# Substitutions in a nanobody designed against an MgtE intracellular domain protein

A phenylalanine stands out on one helix of the target site, beside small alanines and glycine and near a cluster of aspartates. The target is a magnesium transporter MgtE intracellular domain-containing protein from Paenibacillus, possibly a single domain of it, and the binder is a nanobody. All structures here are predicted, and every binding outcome is computed from them, not measured.

Target sequence: MIKLNQYEYKEEYTYYMLQALREGDKEVFRKDFLNLHPTDQTEFFLSLDDNRRLRIYSFLHPTEFSEIFSELNPDMQKKIIVELDRKYAIDMLNELPSDDAADFFGLLTHKEADFFLTRMEKDAFL

Starting nanobody: QVQLVESGGGLVQAGGSLRLSCTASGRTSGIALLAWFRQAPGKERDRVSAISVKRGRTWYHDSVKGRFTISRDNAKNTVYLQMNSLKPEDTAVYYCAALVKETNPPPKLVFYWGQGTQVTVSS

Modelled complex:
Amino acid sequence: MIKLNQYEYKEEYTYYMLQALREGDKEVFRKDFLNLHPTDQTEFFLSLDDNRRLRIYSFLHPTEFSEIFSELNPDMQKKIIVELDRKYAIDMLNELPSDDAADFFGLLTHKEADFFLTRMEKDAFL
Amino acid sequence: QVQLVESGGGLVQAGGSLRLSCTASGRTSGIALLAWFRQAPGKERDRVSAISVKRGRTWYHDSVKGRFTISRDNAKNTVYLQMNSLKPEDTAVYYCAALVKETNPPPKLVFYWGQGTQVTVSS
């Protein structure tokens, strides 16, 4: 596990992750990204534009992204959750620790919460 | 499974107060969040308030802030909604809901609903 602020080649490490992400090199990206400390994973994620975020969602498993999602502030959580594919979002939310899930659902407006509650209720009855 | 039973609804004049109760039973150990929703005739169901079980954090819809208070009694598996300064627009069926983290693999979040209790506020 690498802490970027203590890593001698921080800028090169970040550059190669961005290059792998840009070029669609999923296995290279996953190796380097998942080796980062969780705080650095979240910082890198937050630095990305919309197109790069969409690509990250295709490279990470829901469990892996749930760890980033838990570290986002509430405003960013609300922004990111609407960017996710519906099935991916539900799978990711199902991986959250219960208190993190409570905090996320507690901050939602009535319309936002209803969107997820309707879909999760149907899944529970399946 | 979790069962939720609401009580405390009724008819009250504007400016009055009511206290709703919701008691959870069954497999309650996985409850992560308790919430009150309401649905007026012809309208969508709205979330009124929520409380997290472990951290005790609370959330309120802007239309009820300062008038309604959500609270919990851990010993009784009961959540309350104290409703003060009631207005005719608060008239609705009020539902208790619970977000539950079920431990059966794979882990999953499930939302359970009560049957609802009517609150009617006359002008």

Numbering is sequential along each chain, without an antibody scheme. In the starting model, CDR1 lies against target Ser98, Ala102 and Phe105, and CDR2 faces Asp99, Asp100 and Asp103. CDR3 spans the target surface from Leu93 to Met120, while framework Arg47 hydrogen bonds to the backbone of target Phe105, Gly106 and Leu108. Substitutions are always in the binder, and each variant is compared with the baseline, the best design up to that point.

## Arginine 55 to serine

Arg55 in CDR2 forms salt bridges with target Asp99, Asp100 and Asp103. With serine in its place, predicted binding holds about level, and the baseline is unchanged. Ser55 only grazes Asp103, but contacts with target His110, Phe105 and Glu121 appear elsewhere. These may offset the loss, or the salt bridges may contribute little.

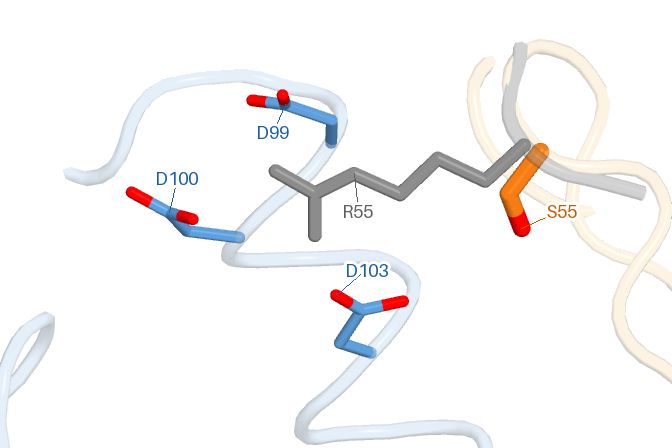
Arginine 55 to serine beside Asp99, Asp100 and Asp103, with the old side chain gray, the new one orange and target residues blue. Here and below, any dashes link polar atoms that lie close in one sampled model; the text goes by what most predictions agree on, which may be fewer bonds.

## Serine 52 to glutamate, leucine 109 to isoleucine, phenylalanine 111 to alanine

Ser52 in CDR2 grazes target Ala102 and Asp103. In CDR3, Leu109 packs against target Leu93, Asn94, Ala101 and Met120, and Phe111 against Leu117. With these substitutions included, the binder is expected to fall far below the baseline. No reliable pose emerges. Acid near Asp103, altered branching and a lost ring are all possible causes.

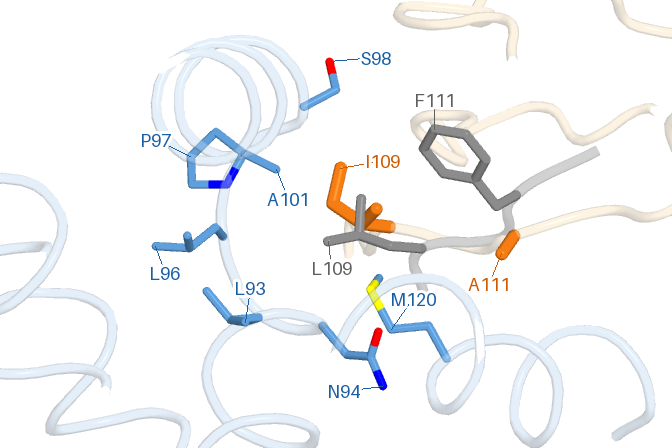
Leucine 109 to isoleucine and phenylalanine 111 to alanine, with target residues including Leu93, Asn94, Ala101 and Met120.

## Alanine 32 to asparagine, tryptophan 59 to alanine, phenylalanine 111 to valine

Ala32 in CDR1 touches target Ser98, Trp59 in CDR2 covers Asp103, Gly106 and Leu107, and Phe111 rests on Leu117. Applied to the baseline, this set strongly disfavors predicted binding. The binder cannot be placed confidently. Removing two aromatic side chains plausibly costs much buried surface, although no substitution is isolated.

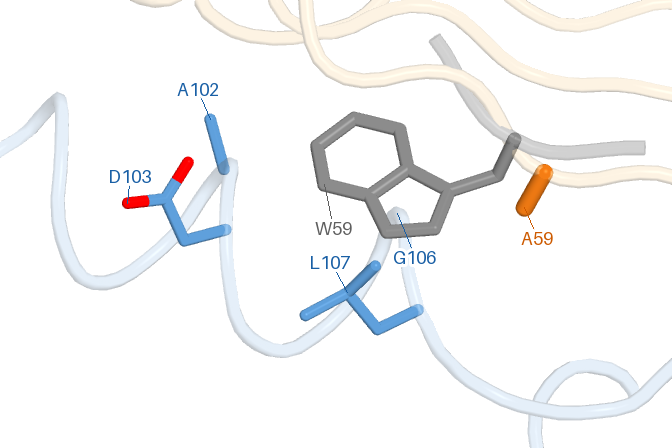
Tryptophan 59 to alanine beside target Ala102, Asp103, Gly106 and Leu107.

## Alanine 32 to glutamate, lysine 108 to valine, valine 110 to isoleucine

Ala32 sits on target Ser98. In CDR3, Lys108 brushes target Asn94 and Ala124, and Val110 brushes Ala124. The computed consequence is much weaker binding, with no dependable pose. A carboxylate near target Asp99 may be repelled, but the CDR3 changes could also contribute.

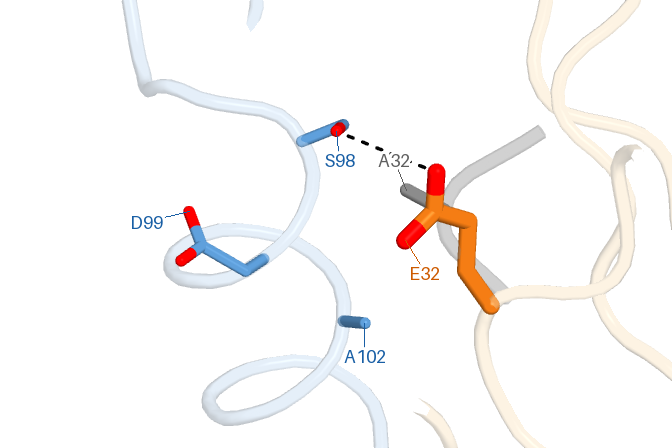
Alanine 32 to glutamate beside target Ser98, Asp99 and Ala102.

## Lysine 54 to glutamine, lysine 108 to tyrosine, leucine 109 to glutamate

Lys54 in CDR2 lies against target Asp99, Lys108 is peripheral, and Leu109 fills the patch around target Leu93 and Ala101. Carrying all three substitutions, the binder is predicted to underperform the baseline by a wide margin. Its placement is uncertain. The variant removes two positive charges and brings an acid to a largely nonpolar patch, either of which could hurt.

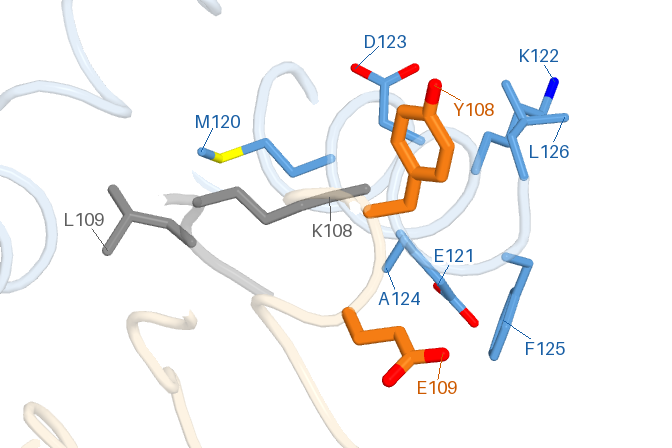
Leucine 109 to glutamate and lysine 108 to tyrosine, laid onto the earlier pose, with target Met120 through Leu126.

## Valine 100 to alanine, lysine 108 to arginine, phenylalanine 111 to glutamate

Val100 in CDR3 has no steady target contact, Lys108 skims target Asn94 and Ala124, and Phe111 meets Leu117. Together the substitutions heavily disfavor modelled binding and leave no credible pose. Exchanging a ring for a charge beside Leu117 is a likely cause, though it is not tested alone.

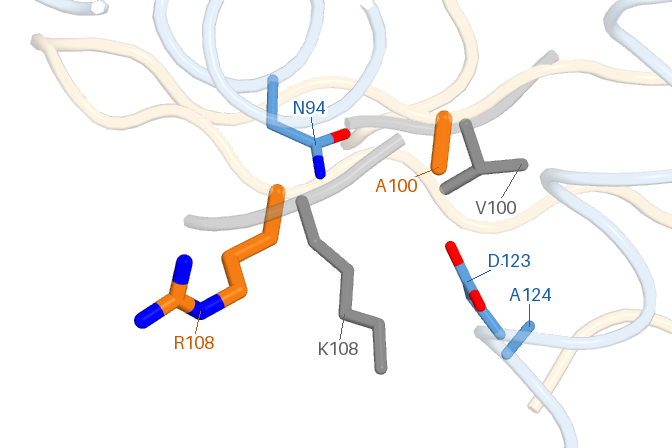
Lysine 108 to arginine and valine 100 to alanine, laid onto the earlier pose, with target Asn94, Asp123 and Ala124.

## Leucine 34 to asparagine, serine 52 to threonine, lysine 54 to arginine

Leu34 in CDR1 makes no lasting target contact, Ser52 grazes target Ala102 and Asp103, and Lys54 lies against Asp99. For this combination, predicted binding improves, and the variant becomes the baseline.

Thr52 packs against target Ala102, Arg54 adds a salt bridge with Asp99, and Asn34 stays clear of the target. Binder Phe111 gains target Phe105, while Trp59 loses its packing on Asp103. An extra methyl suits an alanine surface and a guanidinium suits a carboxylate, but the credit cannot be divided.

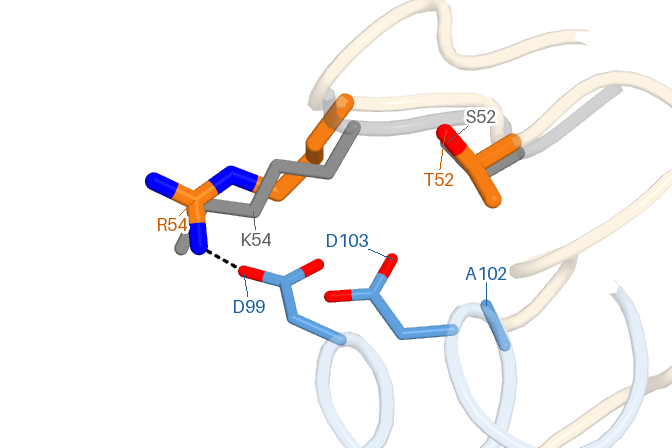
Lysine 54 to arginine and serine 52 to threonine beside target Asp99, Ala102 and Asp103.

## Lysine 108 to leucine

Lys108 makes only glancing contact with target Asn94 and Ala124. With leucine there, the binder is expected to underperform the baseline, so lysine stays. Leu108 still grazes Asn94, and the contacts do not explain the decline.

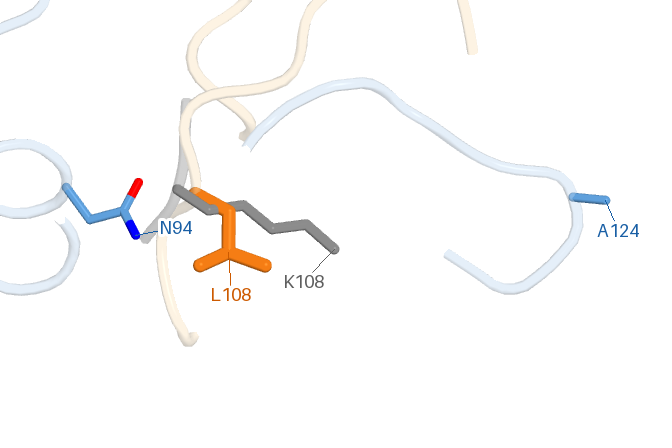
Lysine 108 to leucine beside target Asn94 and Ala124.

## Leucine 109 to phenylalanine

Leu109 packs against target Leu93, Asn94 and Ala101, and its backbone hydrogen bonds to Asn94. Applied to the baseline, phenylalanine is about neutral for predicted binding and is not adopted. It keeps these contacts and also reaches target Ser98. The patch apparently accepts a larger hydrophobic group without rewarding it.

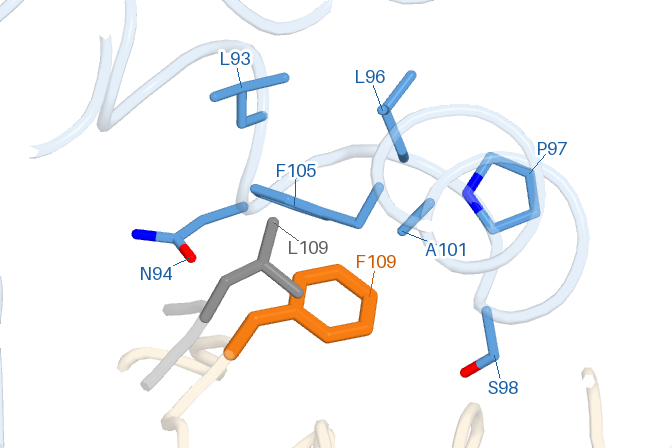
Leucine 109 to phenylalanine, with target residues including Leu93, Asn94, Ser98 and Ala101.

## Threonine 52 to phenylalanine, lysine 101 to tyrosine, proline 107 to arginine

Thr52 rests on target Ala102. In CDR3, Lys101 hydrogen bonds to the target Leu96 backbone and touches Ser98, while Pro107 brushes Asn94 and Glu95. Here computed binding worsens sharply, and no trustworthy pose is found. Crowding at Ala102, loss of the lysine's hydrogen bond or a looser loop could each be responsible.

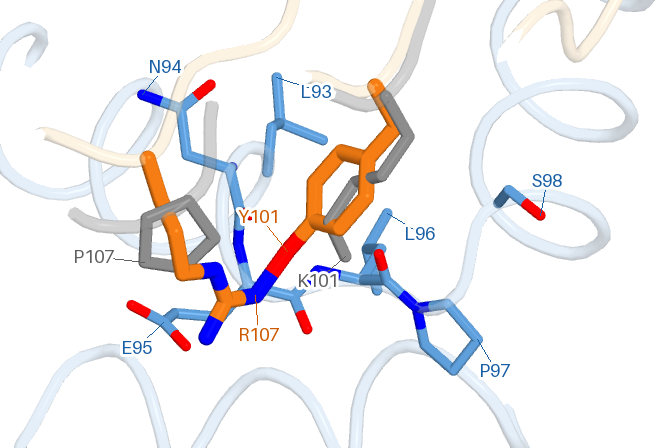
Lysine 101 to tyrosine and proline 107 to arginine, laid onto the earlier pose, with target Leu93 through Ser98.

## Valine 110 to tyrosine

Val110 has no persistent contact with the target. With tyrosine included, the binder is predicted to track the baseline closely, and valine is retained. Tyr110 packs against target Lys122, and binder Lys108 settles against Asn94. These contacts seem to add little by themselves.

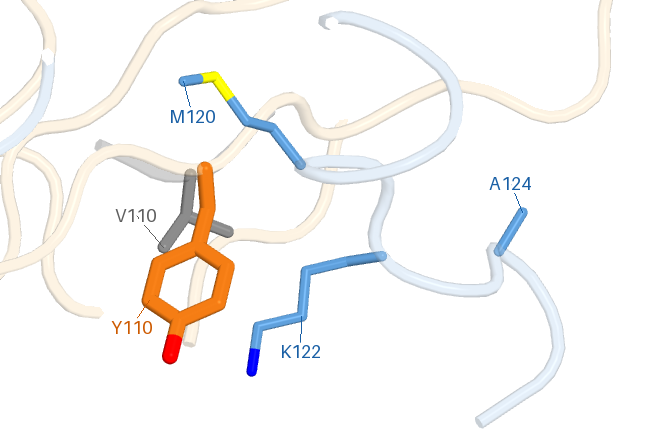
Valine 110 to tyrosine beside target Met120, Lys122 and Ala124.

## Leucine 109 to arginine

Leu109 occupies the patch formed by target Leu93, Asn94 and Ala101. Arginine at this position strongly disfavors predicted binding, leaving no reliable pose. Since phenylalanine is tolerated, burying a charge is a likelier problem than size alone.

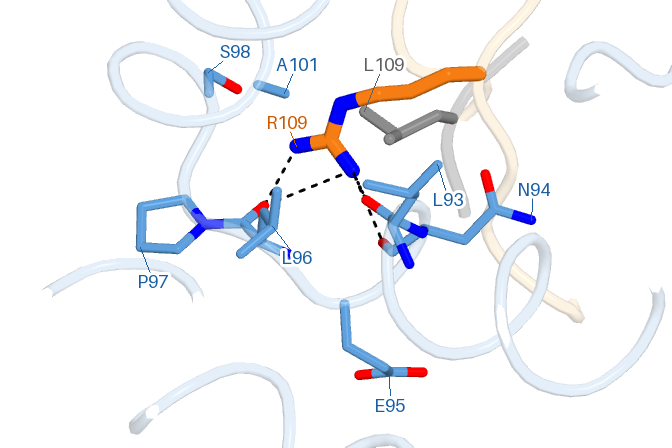
Leucine 109 to arginine beside target Leu93 through Ser98 and Ala101.

## Arginine 54 to histidine

Arg54 packs against target Asp99 and forms a salt bridge with it. On replacement with histidine, modelled binding holds, and arginine remains in the baseline. His54 keeps the packing and hydrogen bonds to Asp99, which suggests that a hydrogen bond can stand in for the charge pair.

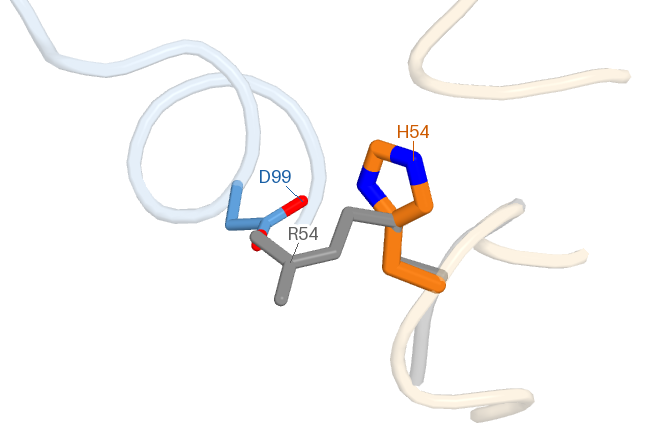
Arginine 54 to histidine beside target Asp99.

## Alanine 32 to isoleucine, arginine 57 to lysine, valine 110 to tyrosine

Ala32 touches only target Ser98, Arg57 in CDR2 forms a salt bridge with Asp103, and Val110 has no steady partner. With these substitutions, the binder is expected to outbind the baseline, and all three are carried forward.

Ile32 spreads across target Ser98, Ala101 and Ala102, Tyr110 meets Lys122, and Lys57 only skims Asp103. Nearby, binder Leu33 trades target Ala102 for Phe105, Leu99 leaves Ala101, and Trp59 regains Asp103. Tyr110 alone was neutral, so hydrophobic coverage of the alanines by Ile32 is a plausible source of the gain, though it is not isolated.

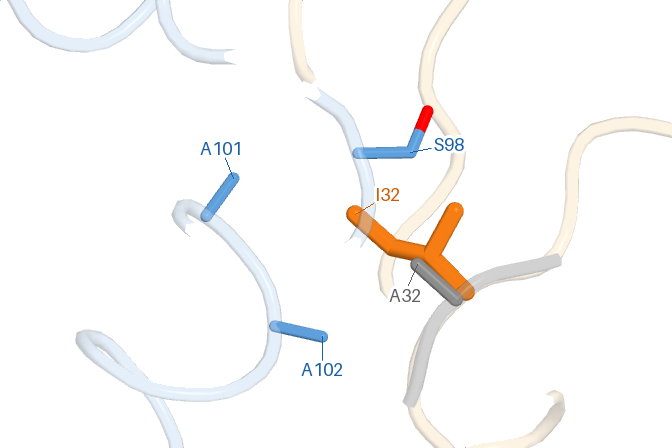
Alanine 32 to isoleucine beside target Ser98, Ala101 and Ala102.

## Isoleucine 32 to serine, lysine 101 to glutamine, leucine 109 to aspartate

Ile32 covers target Ser98, Ala101 and Ala102, Lys101 bonds to the Leu96 backbone, and Leu109 contacts Leu93, Asn94, Ala101 and Met120. Applied to the baseline, the set severely disfavors computed binding. No dependable pose remains, possibly because both hydrophobic residues on target Ala101 become polar as the lysine's charge is lost.

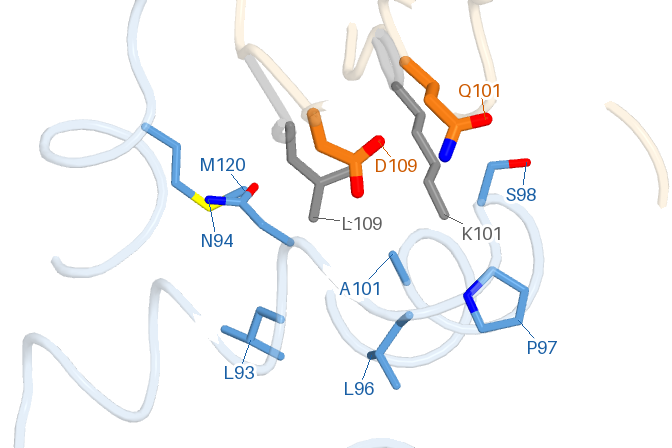
Leucine 109 to aspartate and lysine 101 to glutamine, with target residues including Leu93, Asn94, Leu96, Ser98 and Ala101.

## Phenylalanine 111 to isoleucine

Phe111 packs against target Phe105 and Leu117 and makes backbone-to-backbone hydrogen bonds with Met120 and Lys122. With isoleucine, predicted binding worsens, so phenylalanine stays. Ile111 keeps only Leu117. Binder Phe37 and Arg45 also lose target His110, although Asp46 gains it, and Tyr112 loses Lys122. The smaller, branched side chain may seat this end of CDR3 less well.

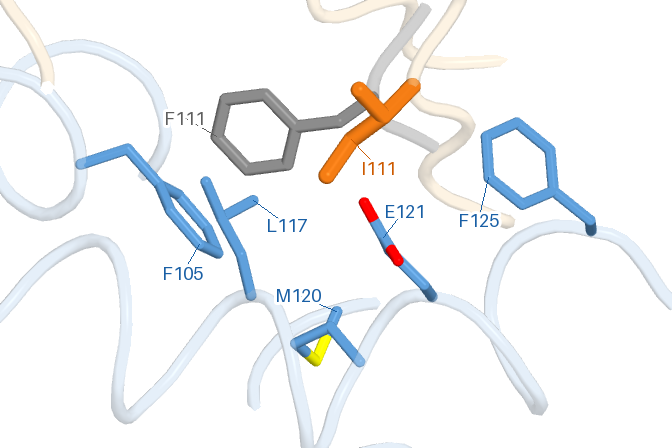
Phenylalanine 111 to isoleucine, with target residues including Phe105, Leu117 and Met120.

## Lysine 108 to histidine

Lys108 only brushes target Asn94. With histidine included, the binder is predicted to outperform the baseline and replaces it. His108 packs against Asn94 and hydrogen bonds to it, a polar pairing that the leucine side chain could not offer. This probably outweighs the contacts lost elsewhere, between binder Phe37 and target Leu117, Arg45 and His110, and Phe111 and Phe105.

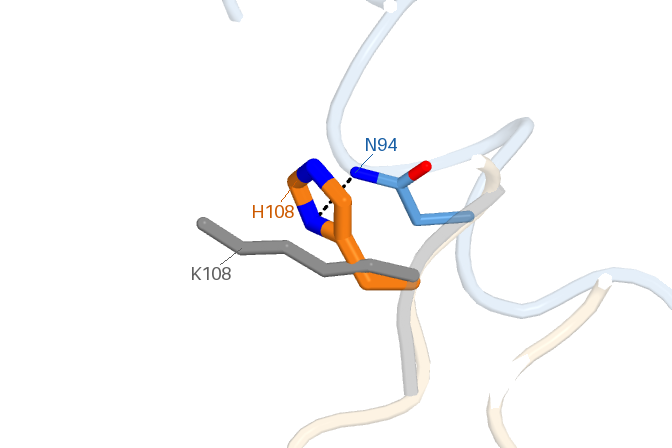
Lysine 108 to histidine beside target Asn94.

## Lysine 101 to aspartate

Lys101 hydrogen bonds to the backbone of target Asn94 and Leu96. Applied to the baseline, aspartate greatly disfavors predicted binding and is not kept. Asp101 bonds to target Ser98 instead. Binder Arg55 gains contacts among the aspartates, but His108 loses its bond to Asn94, Pro107 leaves Glu95, and Ile32 leaves Ala101. A short carboxylate cannot donate to backbone carbonyls as lysine does, which likely unsettles the loop.

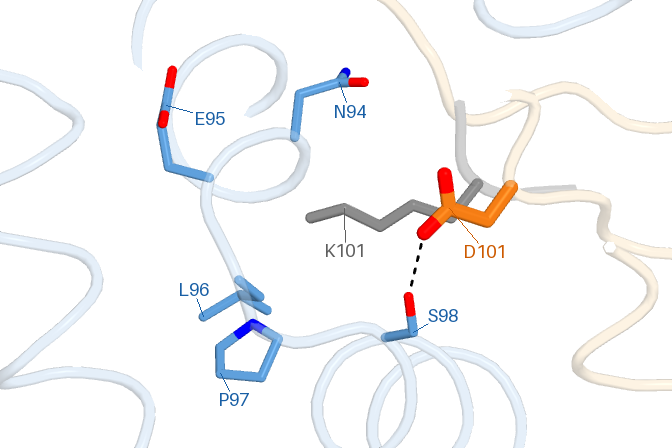
Lysine 101 to aspartate beside target Asn94 through Ser98.

## The final design and what the target favors

The best design is the variant that introduces His108, and it also carries Ile32, Asn34, Thr52, Arg54, Lys57 and Tyr110. Its modelled interface is confident, and its predicted binding is far better than that of the starting nanobody.

Final sequence: QVQLVESGGGLVQAGGSLRLSCTASGRTSGIILNAWFRQAPGKERDRVSAITVRRGKTWYHDSVKGRFTISRDNAKNTVYLQMNSLKPEDTAVYYCAALVKETNPPPHLYFYWGQGTQVTVSS

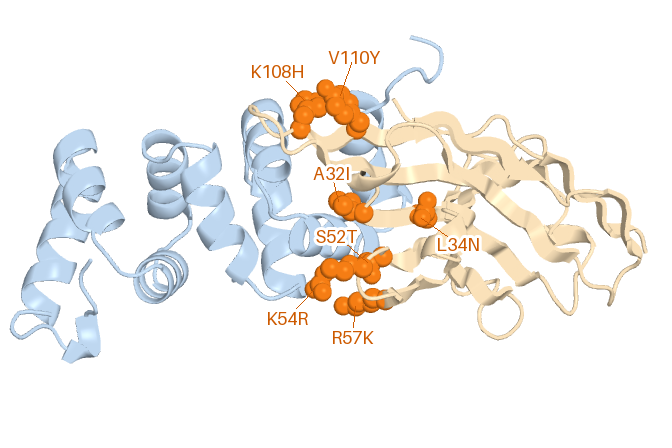
The final complex, with the target pale blue, the binder pale orange and side chains that differ from the start as orange spheres.

The predictions favor a hydrophobic center. Binder position 109 takes leucine or phenylalanine against target Leu93 and Ala101, and position 111 prefers phenylalanine to isoleucine beside Leu117. Ile32 and Thr52 cover the helix around target Ala102, although each arrives with other substitutions. Binder Leu33 and Leu99 on target Phe105, Trp59 over Gly106 and Leu107, and Arg47 along the backbone complete this surface, but none is tested alone.

Around that center, the predictions favor hydrogen-bonding side chains: Lys101 for the backbone of target Asn94 and Leu96, His108 for Asn94, and arginine or histidine at 54 for Asp99. The salt bridges of binder Arg55 appear dispensable, and tyrosine at 110 adds little alone. The substitutions to avoid, on these predictions, are a charge at 109, aspartate at 101, leucine at 108 and a smaller side chain at 111.